Scientist: The target is the iron-only hydrogenase system regulator from Eubacteriales, possibly a single domain of it.

Target sequence: MENRIAILGIIVEDRESSGEVNALLHEYGASIIGRMGLPHYRESCSIITIVMDSTIDTINALCGKLGRLKHVQVKSMMAK

Starting nanobody, numbered sequentially along its chain: EVQLLESGGGLVQPGGSLRLSCAASGRTSNIVLMAWFRQAPGKERELVSEITRSGSTDYADSVKGRFTISRDNSKNTLYLQMNSLKPEDTAVYYCNAVLLRSGVFKSYWGQGTLVTVSS

In silico complex, binder last:
């Protein structure tokens, strides 16, 4: 199995982390087939939903890098 | 829960080499990403290199061509071969592992090993 579809839920609780989040998403841009953002949700966080089409290794690498960032939470849901 | 133990740090002259090791123990089958970070006095912790479960690698520009990250899956050990060392490489080097469990990603850190590059 080479490619999987994954949905990523990303919560950014500190606007100062947004630059680093966006840089990582740009790095993985070839693997991202959809993105939706809700900036300024409840004045306390930004919510980003990403759909990826890539290998499980690449999906997990992006999630791991995001999860290391301060005040960033990420969860993944794999199709199949 | 994973425990990470670094070794191999020390004092070395400019141009020298060191090999760092990080032994991982615990639930190592869930590790999806491993990395080396470093923190010099008065500076923020920075990424040096990282390696995915499948062996794909990435390096900070400042160490490309001089440092090589690798892992031995049979020993659950991460390595960093550091060649052509410069005084700017002086830092505490930390091992990092990211685990995936039930859709949640959790990061674990070692205690660090000191590398000093000095005449």
């Amino acid at each position: 199995m080479e490619n999987r579809i994954a949905i990523l839920g990303i919560i950014v609780e500190d606007r100062e982390s947004s630059g680093e989040v966006n840089a990582l998403l740009h790095e993985y841009g070839a693997s991202i087939i959809g993105r939706m953002g809700l900036p300024h949700y409840r004045e306390s966080c930004s919510i980003i939903t990403i759909v990826m089409d890539s290998t499980i290794d690449t999906i997990n690498a992006l999630c791991g890098k995001l999860g290391r960032l301060k005040h960033v939470q990420v969860k993944s849901m794999m199709a199949k | 829960e994973v425990q990470l133990l670094e070794s191999g740090g020390g004092l070395v002259q400019p141009g020298g080499s060191l090999r760092l090791s990080c032994a991982a123990s615990g639930r190592t089958s869930n590790i999806v990403l491993m990395a080396w970070f470093r923190q010099a006095p008065g500076k923020e912790r920075e990424l040096v290199s990282e390696i995915t479960r499948s062996g794909s690698t990435d390096y900070a520009d400042s160490v490309k061509g001089r440092f090589t990250i690798s892992r031995d899956n049979s020993k659950n050990t991460l390595y960093l071969q550091m060649n052509s060392l410069k005084p700017e490489d002086t830092a505490v080097y930390y091992c990092n592992a990211v685990l995936l469990r039930s859709g949640v990603f959790k990061s674990y850190w070692g205690q660090g090993t000191l590398v000093t590059v000095s005449s």

The structures here are models, so every effect on binding is a prediction, not a measurement.

What does S107A do in the binder's CDR3?

Colleague: It is predicted to bind more tightly and becomes the reference, the design that new variants are built on and compared with. Serine only grazes the target's helical R68, whereas alanine rests against it. The binder's L33 also gains contact with target K65. A small nonpolar group probably suits the hydrocarbon part of the arginine better than a hydroxyl does.

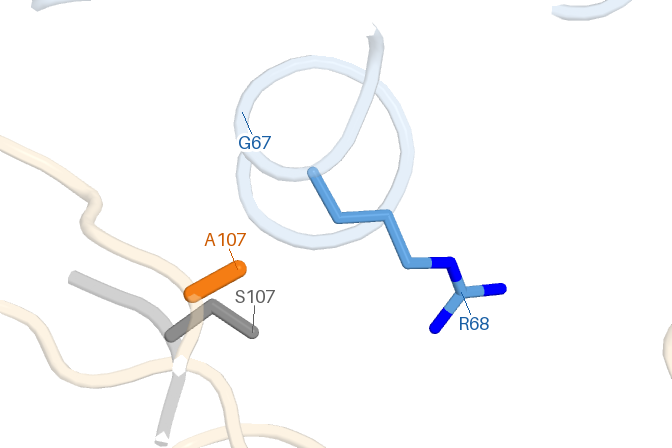
S107A beside target G67 and R68, with the old side chain gray, the new one orange and target residues blue. Here and below, any dashes link polar atoms that lie close in one sampled model; a bond that most other predictions lack is treated as absent in the text.

Scientist: How about L33T in CDR1 with F105Y in CDR3?

Colleague: The pair scores far below the reference. Leucine covers G64 and K65 on the target helix, but threonine merely brushes A61 and R68, and the binder's E50 loses its salt bridge to K65. Tyrosine keeps the ring's contacts with target N60, C63, V74 and S76, adding hydrogen bonds to N60 and S76. The lost cover over the helix looks the likelier cause, though both positions change at once.

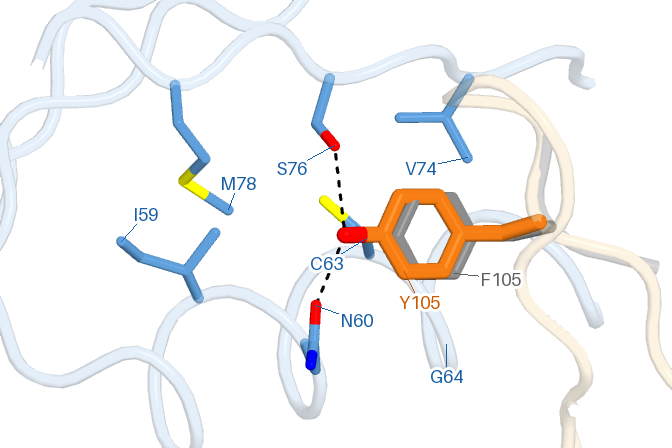
F105Y with target residues including N60, C63, V74 and S76.

Scientist: What happens with V32T and A107V?

Colleague: The predicted effect is strongly negative. Binder position 32, in CDR1, still touches target N60, and 107 still touches R68, while the binder's E50 stops lying against K65. Those modest changes hardly explain so large a drop. Added polarity at 32 or branched bulk at 107 could be responsible.

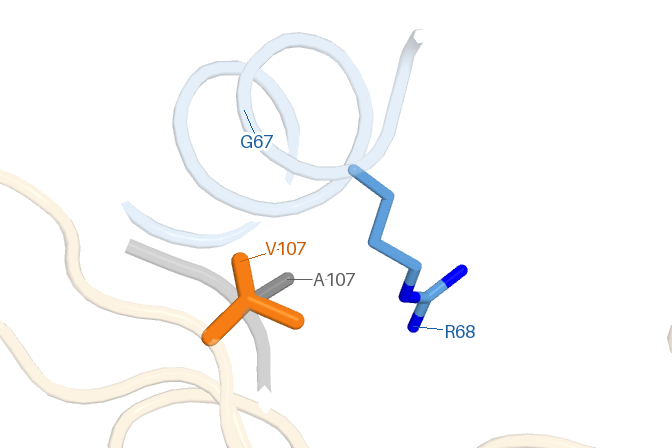
A107V near target G67 and R68.

Scientist: And G103W with F105M, both in CDR3?

Colleague: Together they are predicted to be very damaging. The model cannot place this binder reliably, so its contacts are unknown. In the reference, G103 makes a backbone-to-backbone hydrogen bond with S76 on a target strand, and F105 bridges that strand and the helix. A bulky tryptophan might disturb the loop, or methionine might be a poor substitute for the ring.

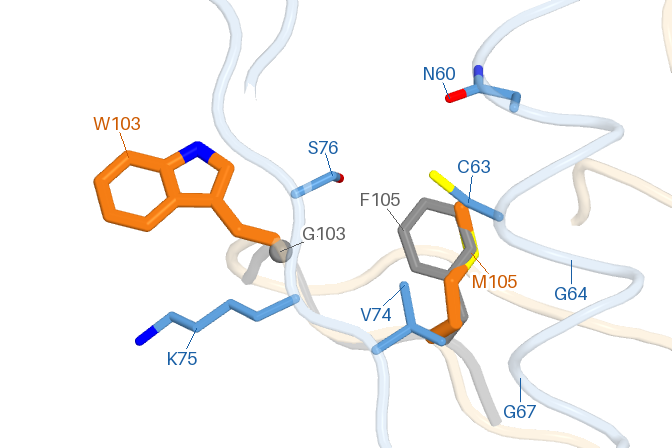
G103W and F105M with target residues including N60, C63, K75 and S76.

Scientist: What about L33F with F105H?

Colleague: This variant is predicted to bind far more weakly, again without a trustworthy docked arrangement. Both original binder residues lie against the target helix, L33 at G64 and K65, and F105 at N60 and C63. Phenylalanine may be too large for the first site, or histidine too polar for the second, but neither can be singled out.

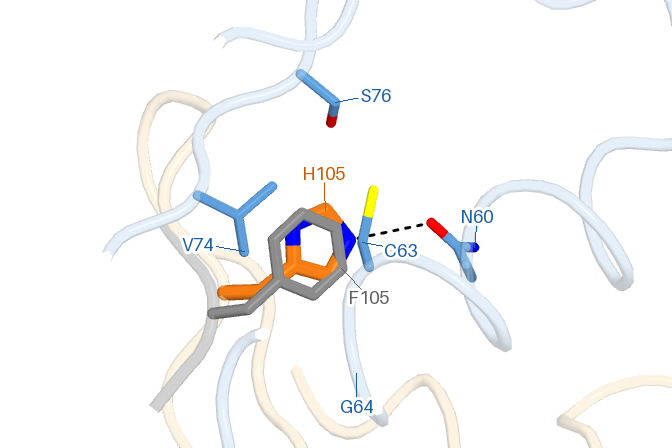
F105H with target N60, C63, G64, V74 and S76.

Scientist: What does V104R do in CDR3?

Colleague: It is predicted to be tolerated, with no clear gain, so the reference stays. Arginine lies along target K75 as valine does, although it brings two positive charges close together. Both side chains are long and flexible, which may let their charged ends avoid each other.

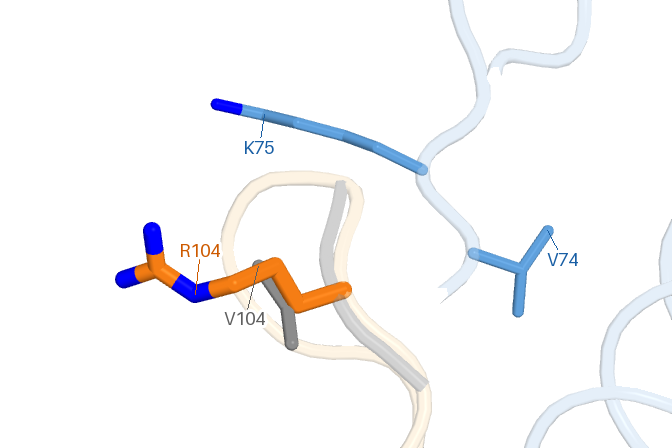
V104R beside target V74 and K75.

Scientist: How does D58L in CDR2 fare with V98T in CDR3?

Colleague: It scores far below the reference. Leucine removes a like-charge pairing between the binder's D58 and target E27, but only skims K65. Threonine keeps the valine's contact with target G64. The contacts leave the loss unexplained. Possibly a hydroxyl is unwelcome against the helix, or the leucine is left exposed to solvent.

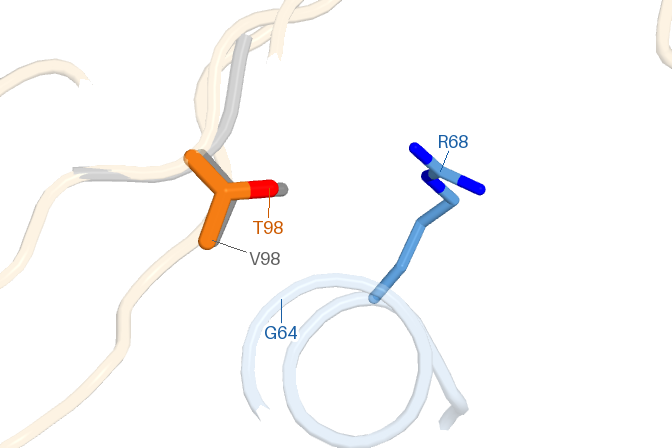
V98T near target G64 and R68.

Scientist: And R53K in CDR2 with G103T?

Colleague: The predicted effect is about neutral, and neither is kept. Lysine, like arginine, makes only glancing contact with target D57. Threonine preserves the backbone hydrogen bond to target S76. That bond uses main-chain atoms, which presumably explains why binder position 103 need not be glycine.

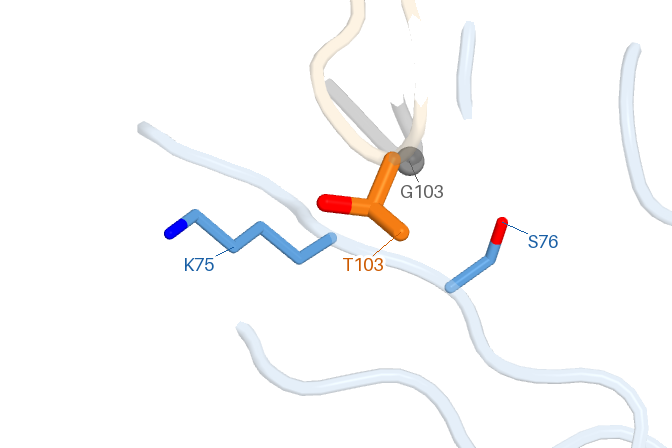
G103T beside target K75 and S76.

Scientist: What comes of S54E in CDR2 with V98Y?

Colleague: The combination is predicted to be severely damaging, and the model finds no dependable way to dock it. In the reference, the binder's S54 hydrogen-bonds to target D57, so glutamate would put one acid next to another. Tyrosine also needs much more room than valine against target G64. Either problem could be enough.

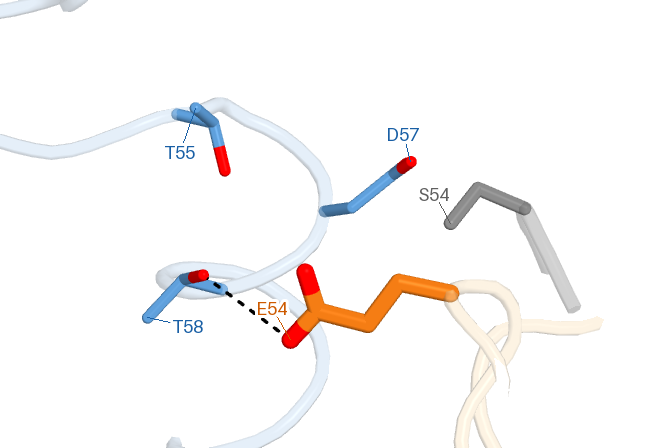
S54E with target T55, D57 and T58.

Scientist: What about A107Q alone?

Colleague: It is predicted to bind more weakly. Glutamine still meets target R68, but the binder's V104 loses contact with K75 and its F105 with S76. The longer side chain seems to shift CDR3 away from the target strand, suggesting that position 107 does best with something small.

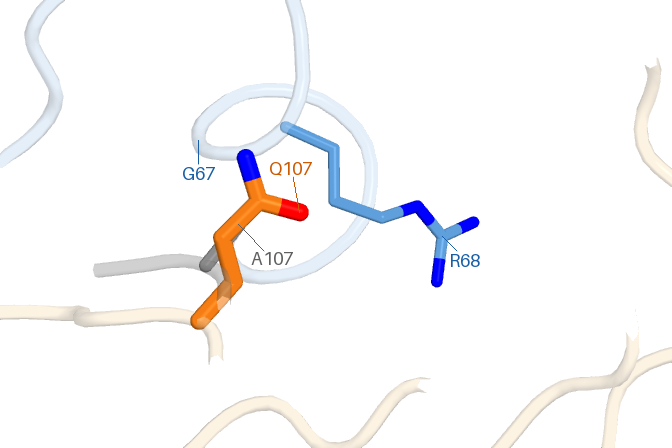
A107Q near target G67 and R68.

Scientist: How do F105M and A107S do together?

Colleague: Their predicted effect is strongly negative. Methionine holds on to target C63 but gives up the ring's contacts with N60, V74 and S76. Serine returns to merely grazing R68, undoing the earlier gain. Both probably contribute, and the shrunken footprint at 105 suggests that a flexible chain cannot cover what a broad ring does.

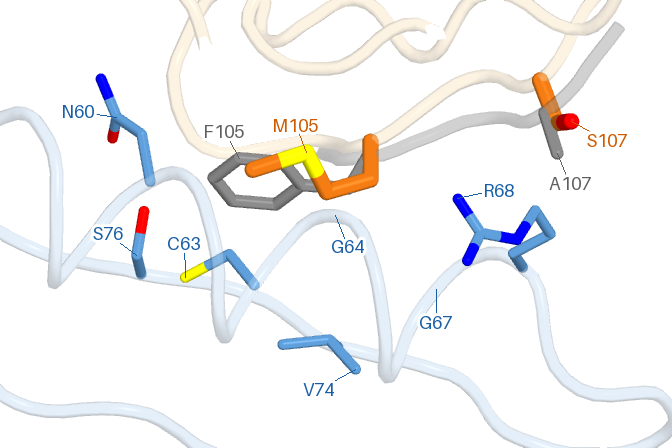
F105M and A107S with target residues including N60, C63, R68, V74 and S76.

Scientist: And E50D in CDR2 with V98N?

Colleague: That variant falls far below the reference in the predictions. The binder's glutamate lies against target K65 and forms salt bridges with both K65 and R68. Aspartate, one carbon shorter, keeps only the bridge to R68. Asparagine still touches target G64 but makes that contact polar. Lost reach is a plausible cause, though asparagine may share the blame.

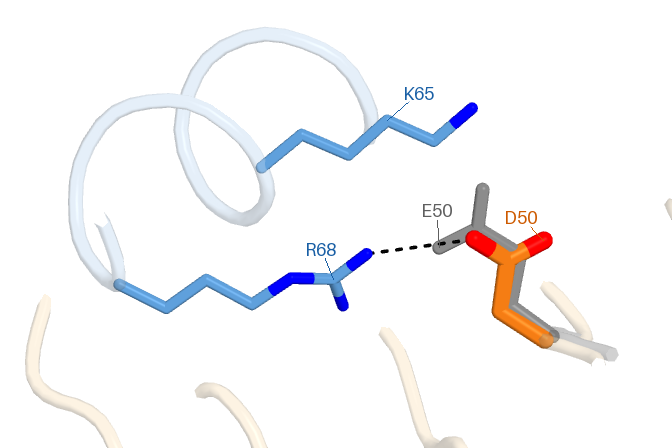
E50D with target K65 and R68.

Scientist: What happens with S54G and V104R?

Colleague: The pair is predicted to be advantageous and becomes the reference. Glycine gives up the serine's side-chain hydrogen bond and packing with target D57, but retains the backbone bond. Arginine sits near the like charge of target K75, here without the valine's close contact. Since V104R alone is neutral, S54G is the likelier source of the gain. The contacts don't show why, although glycine may let the CDR2 turn adopt a more comfortable shape.

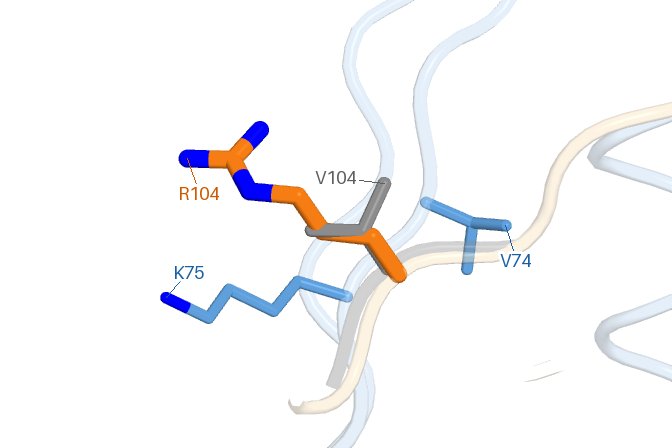
V104R next to target V74 and K75.

Scientist: What about L33I with F105Y?

Colleague: This is predicted to bind more tightly, and both replacements enter the reference. Isoleucine maintains the leucine's contacts with target G64 and K65. Tyrosine keeps the ring against N60, C63, V74 and S76 and hydrogen-bonds to N60 and S76. Those bonds could explain the gain, but neither replacement appears alone. The result also points to threonine as the likely problem in the earlier L33T and F105Y pair.

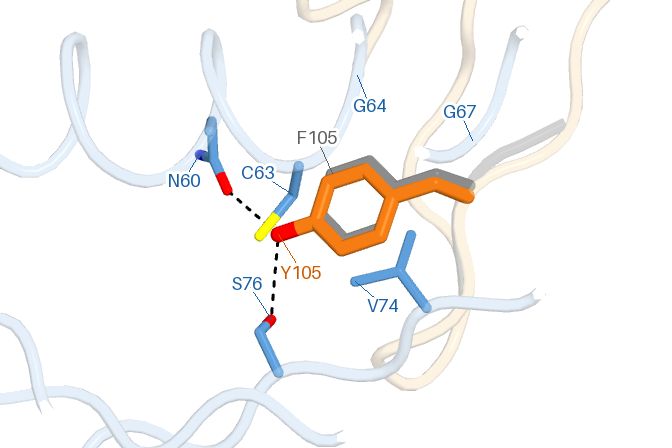
F105Y with target residues including N60, C63, V74 and S76.

Scientist: How does S56I in CDR2 fare with V98A?

Colleague: It scores level with the reference and is not kept. Isoleucine stays at the fringe of target D57, as serine does. Alanine still meets target G64, and the binder's Y105 now touches that glycine too, perhaps using space that the valine vacates.

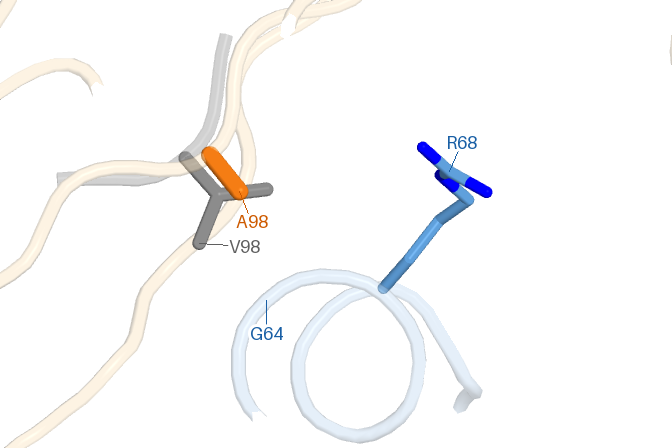
V98A near target G64 and R68.

Scientist: And V98A by itself?

Colleague: Predicted binding is essentially unchanged, so valine stays. Alanine preserves the contact with target G64, suggesting that a methyl group is enough here. The variants carrying threonine, asparagine or tyrosine at 98 all fare much worse, which fits a preference for small nonpolar residues, though each includes a second replacement.

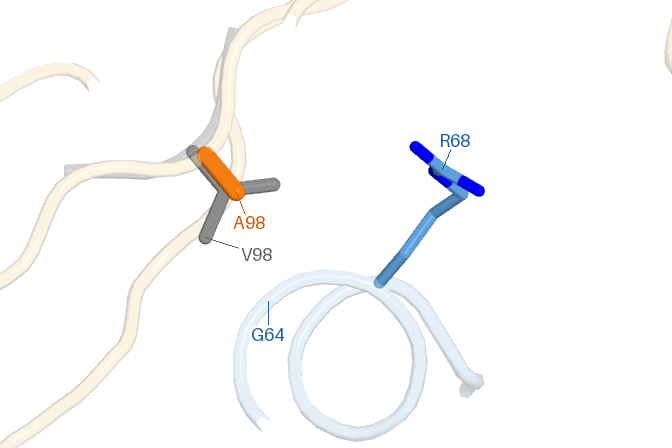
V98A with target G64 and R68.

Scientist: What do N30A in CDR1 and S102G in CDR3 do?

Colleague: They are predicted to be tolerated without benefit, and the reference stands. Binder position 30 has no lasting contact with the target either way, and glycine at 102 loses only a faint touch on target K75. Both seem too peripheral to matter much.

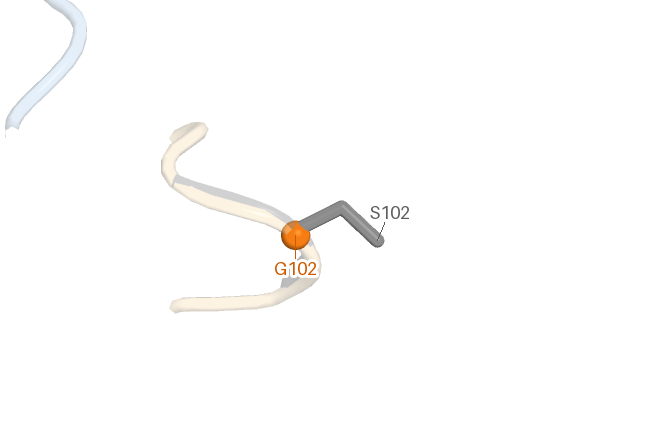
S102G, with no target residue close enough to be drawn.

Scientist: What about L100N in CDR3?

Colleague: The predicted effect is negligible, so it is not carried forward. Leucine only brushes target N60 and S76, whereas asparagine hydrogen-bonds to N60, and the binder's T52 gains contact with target A61. The new bond may simply repay the cost of taking those polar groups away from water.

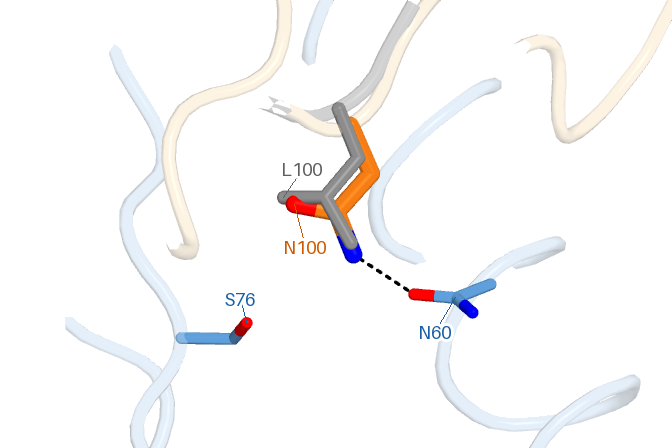
L100N with target N60 and S76.

Scientist: And S29D in CDR1 with V98A?

Colleague: This variant scores about the same as the reference, which is retained. Neither serine nor aspartate at 29 engages the target consistently, so the added charge has no evident partner. Alanine again keeps its contact with target G64, and the binder's Y105 also reaches that residue.

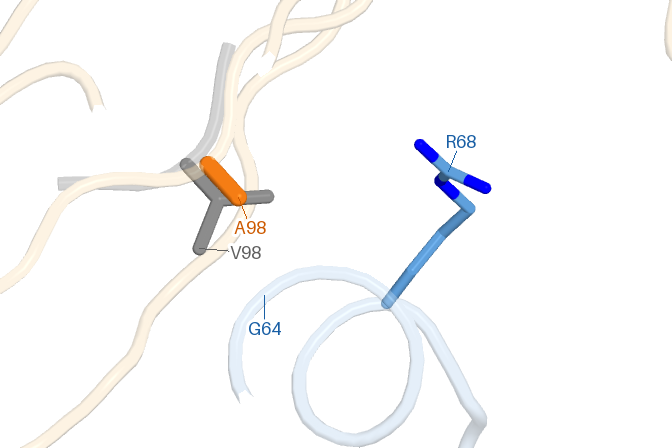
V98A beside target G64 and R68.

Scientist: Which design is best overall?

Colleague: The one carrying L33I, S54G, V104R, F105Y and S107A. It is predicted to bind far more tightly than the starting nanobody, with a confidently modeled interface.

Its sequence is: EVQLLESGGGLVQPGGSLRLSCAASGRTSNIVIMAWFRQAPGKERELVSEITRGGSTDYADSVKGRFTISRDNSKNTLYLQMNSLKPEDTAVYYCNAVLLRSGRYKAYWGQGTLVTVSS

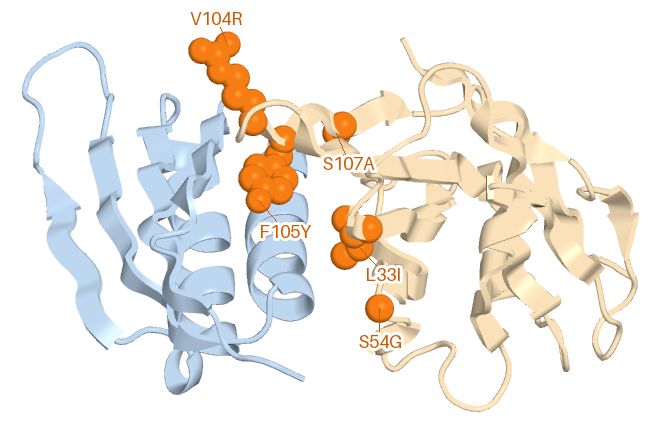
The whole final complex, with the target pale blue, the binder pale orange and side chains that differ from the start as orange spheres.

Scientist: What does this target want from a binder?

Colleague: The predictions favor close nonpolar cover over the target helix from N60 to R68. On the binder, that means valine at 32, isoleucine or leucine at 33, valine or alanine at 98, and alanine at 107. Position 105 favors a broad aromatic ring spanning helix and strand, and tyrosine there adds hydrogen bonds to target N60 and S76.

The best model also uses glutamate at binder position 50 to reach both target K65 and R68, with the binder's F37 and N96 further engaging R68. Target D57 takes hydrogen bonds from the binder's T52 and the backbone of G54, and target S76 pairs with the backbone at 103. Binder positions 29, 30, 53, 56, 100, 102 and 104 appear more forgiving.

The predictions argue against a larger side chain at 107. Less firmly, because the evidence comes from paired replacements, they discourage polar or bulky residues at 33 and 98, methionine or histidine at 105, a shorter acid at 50, and an acid at 54 facing target D57.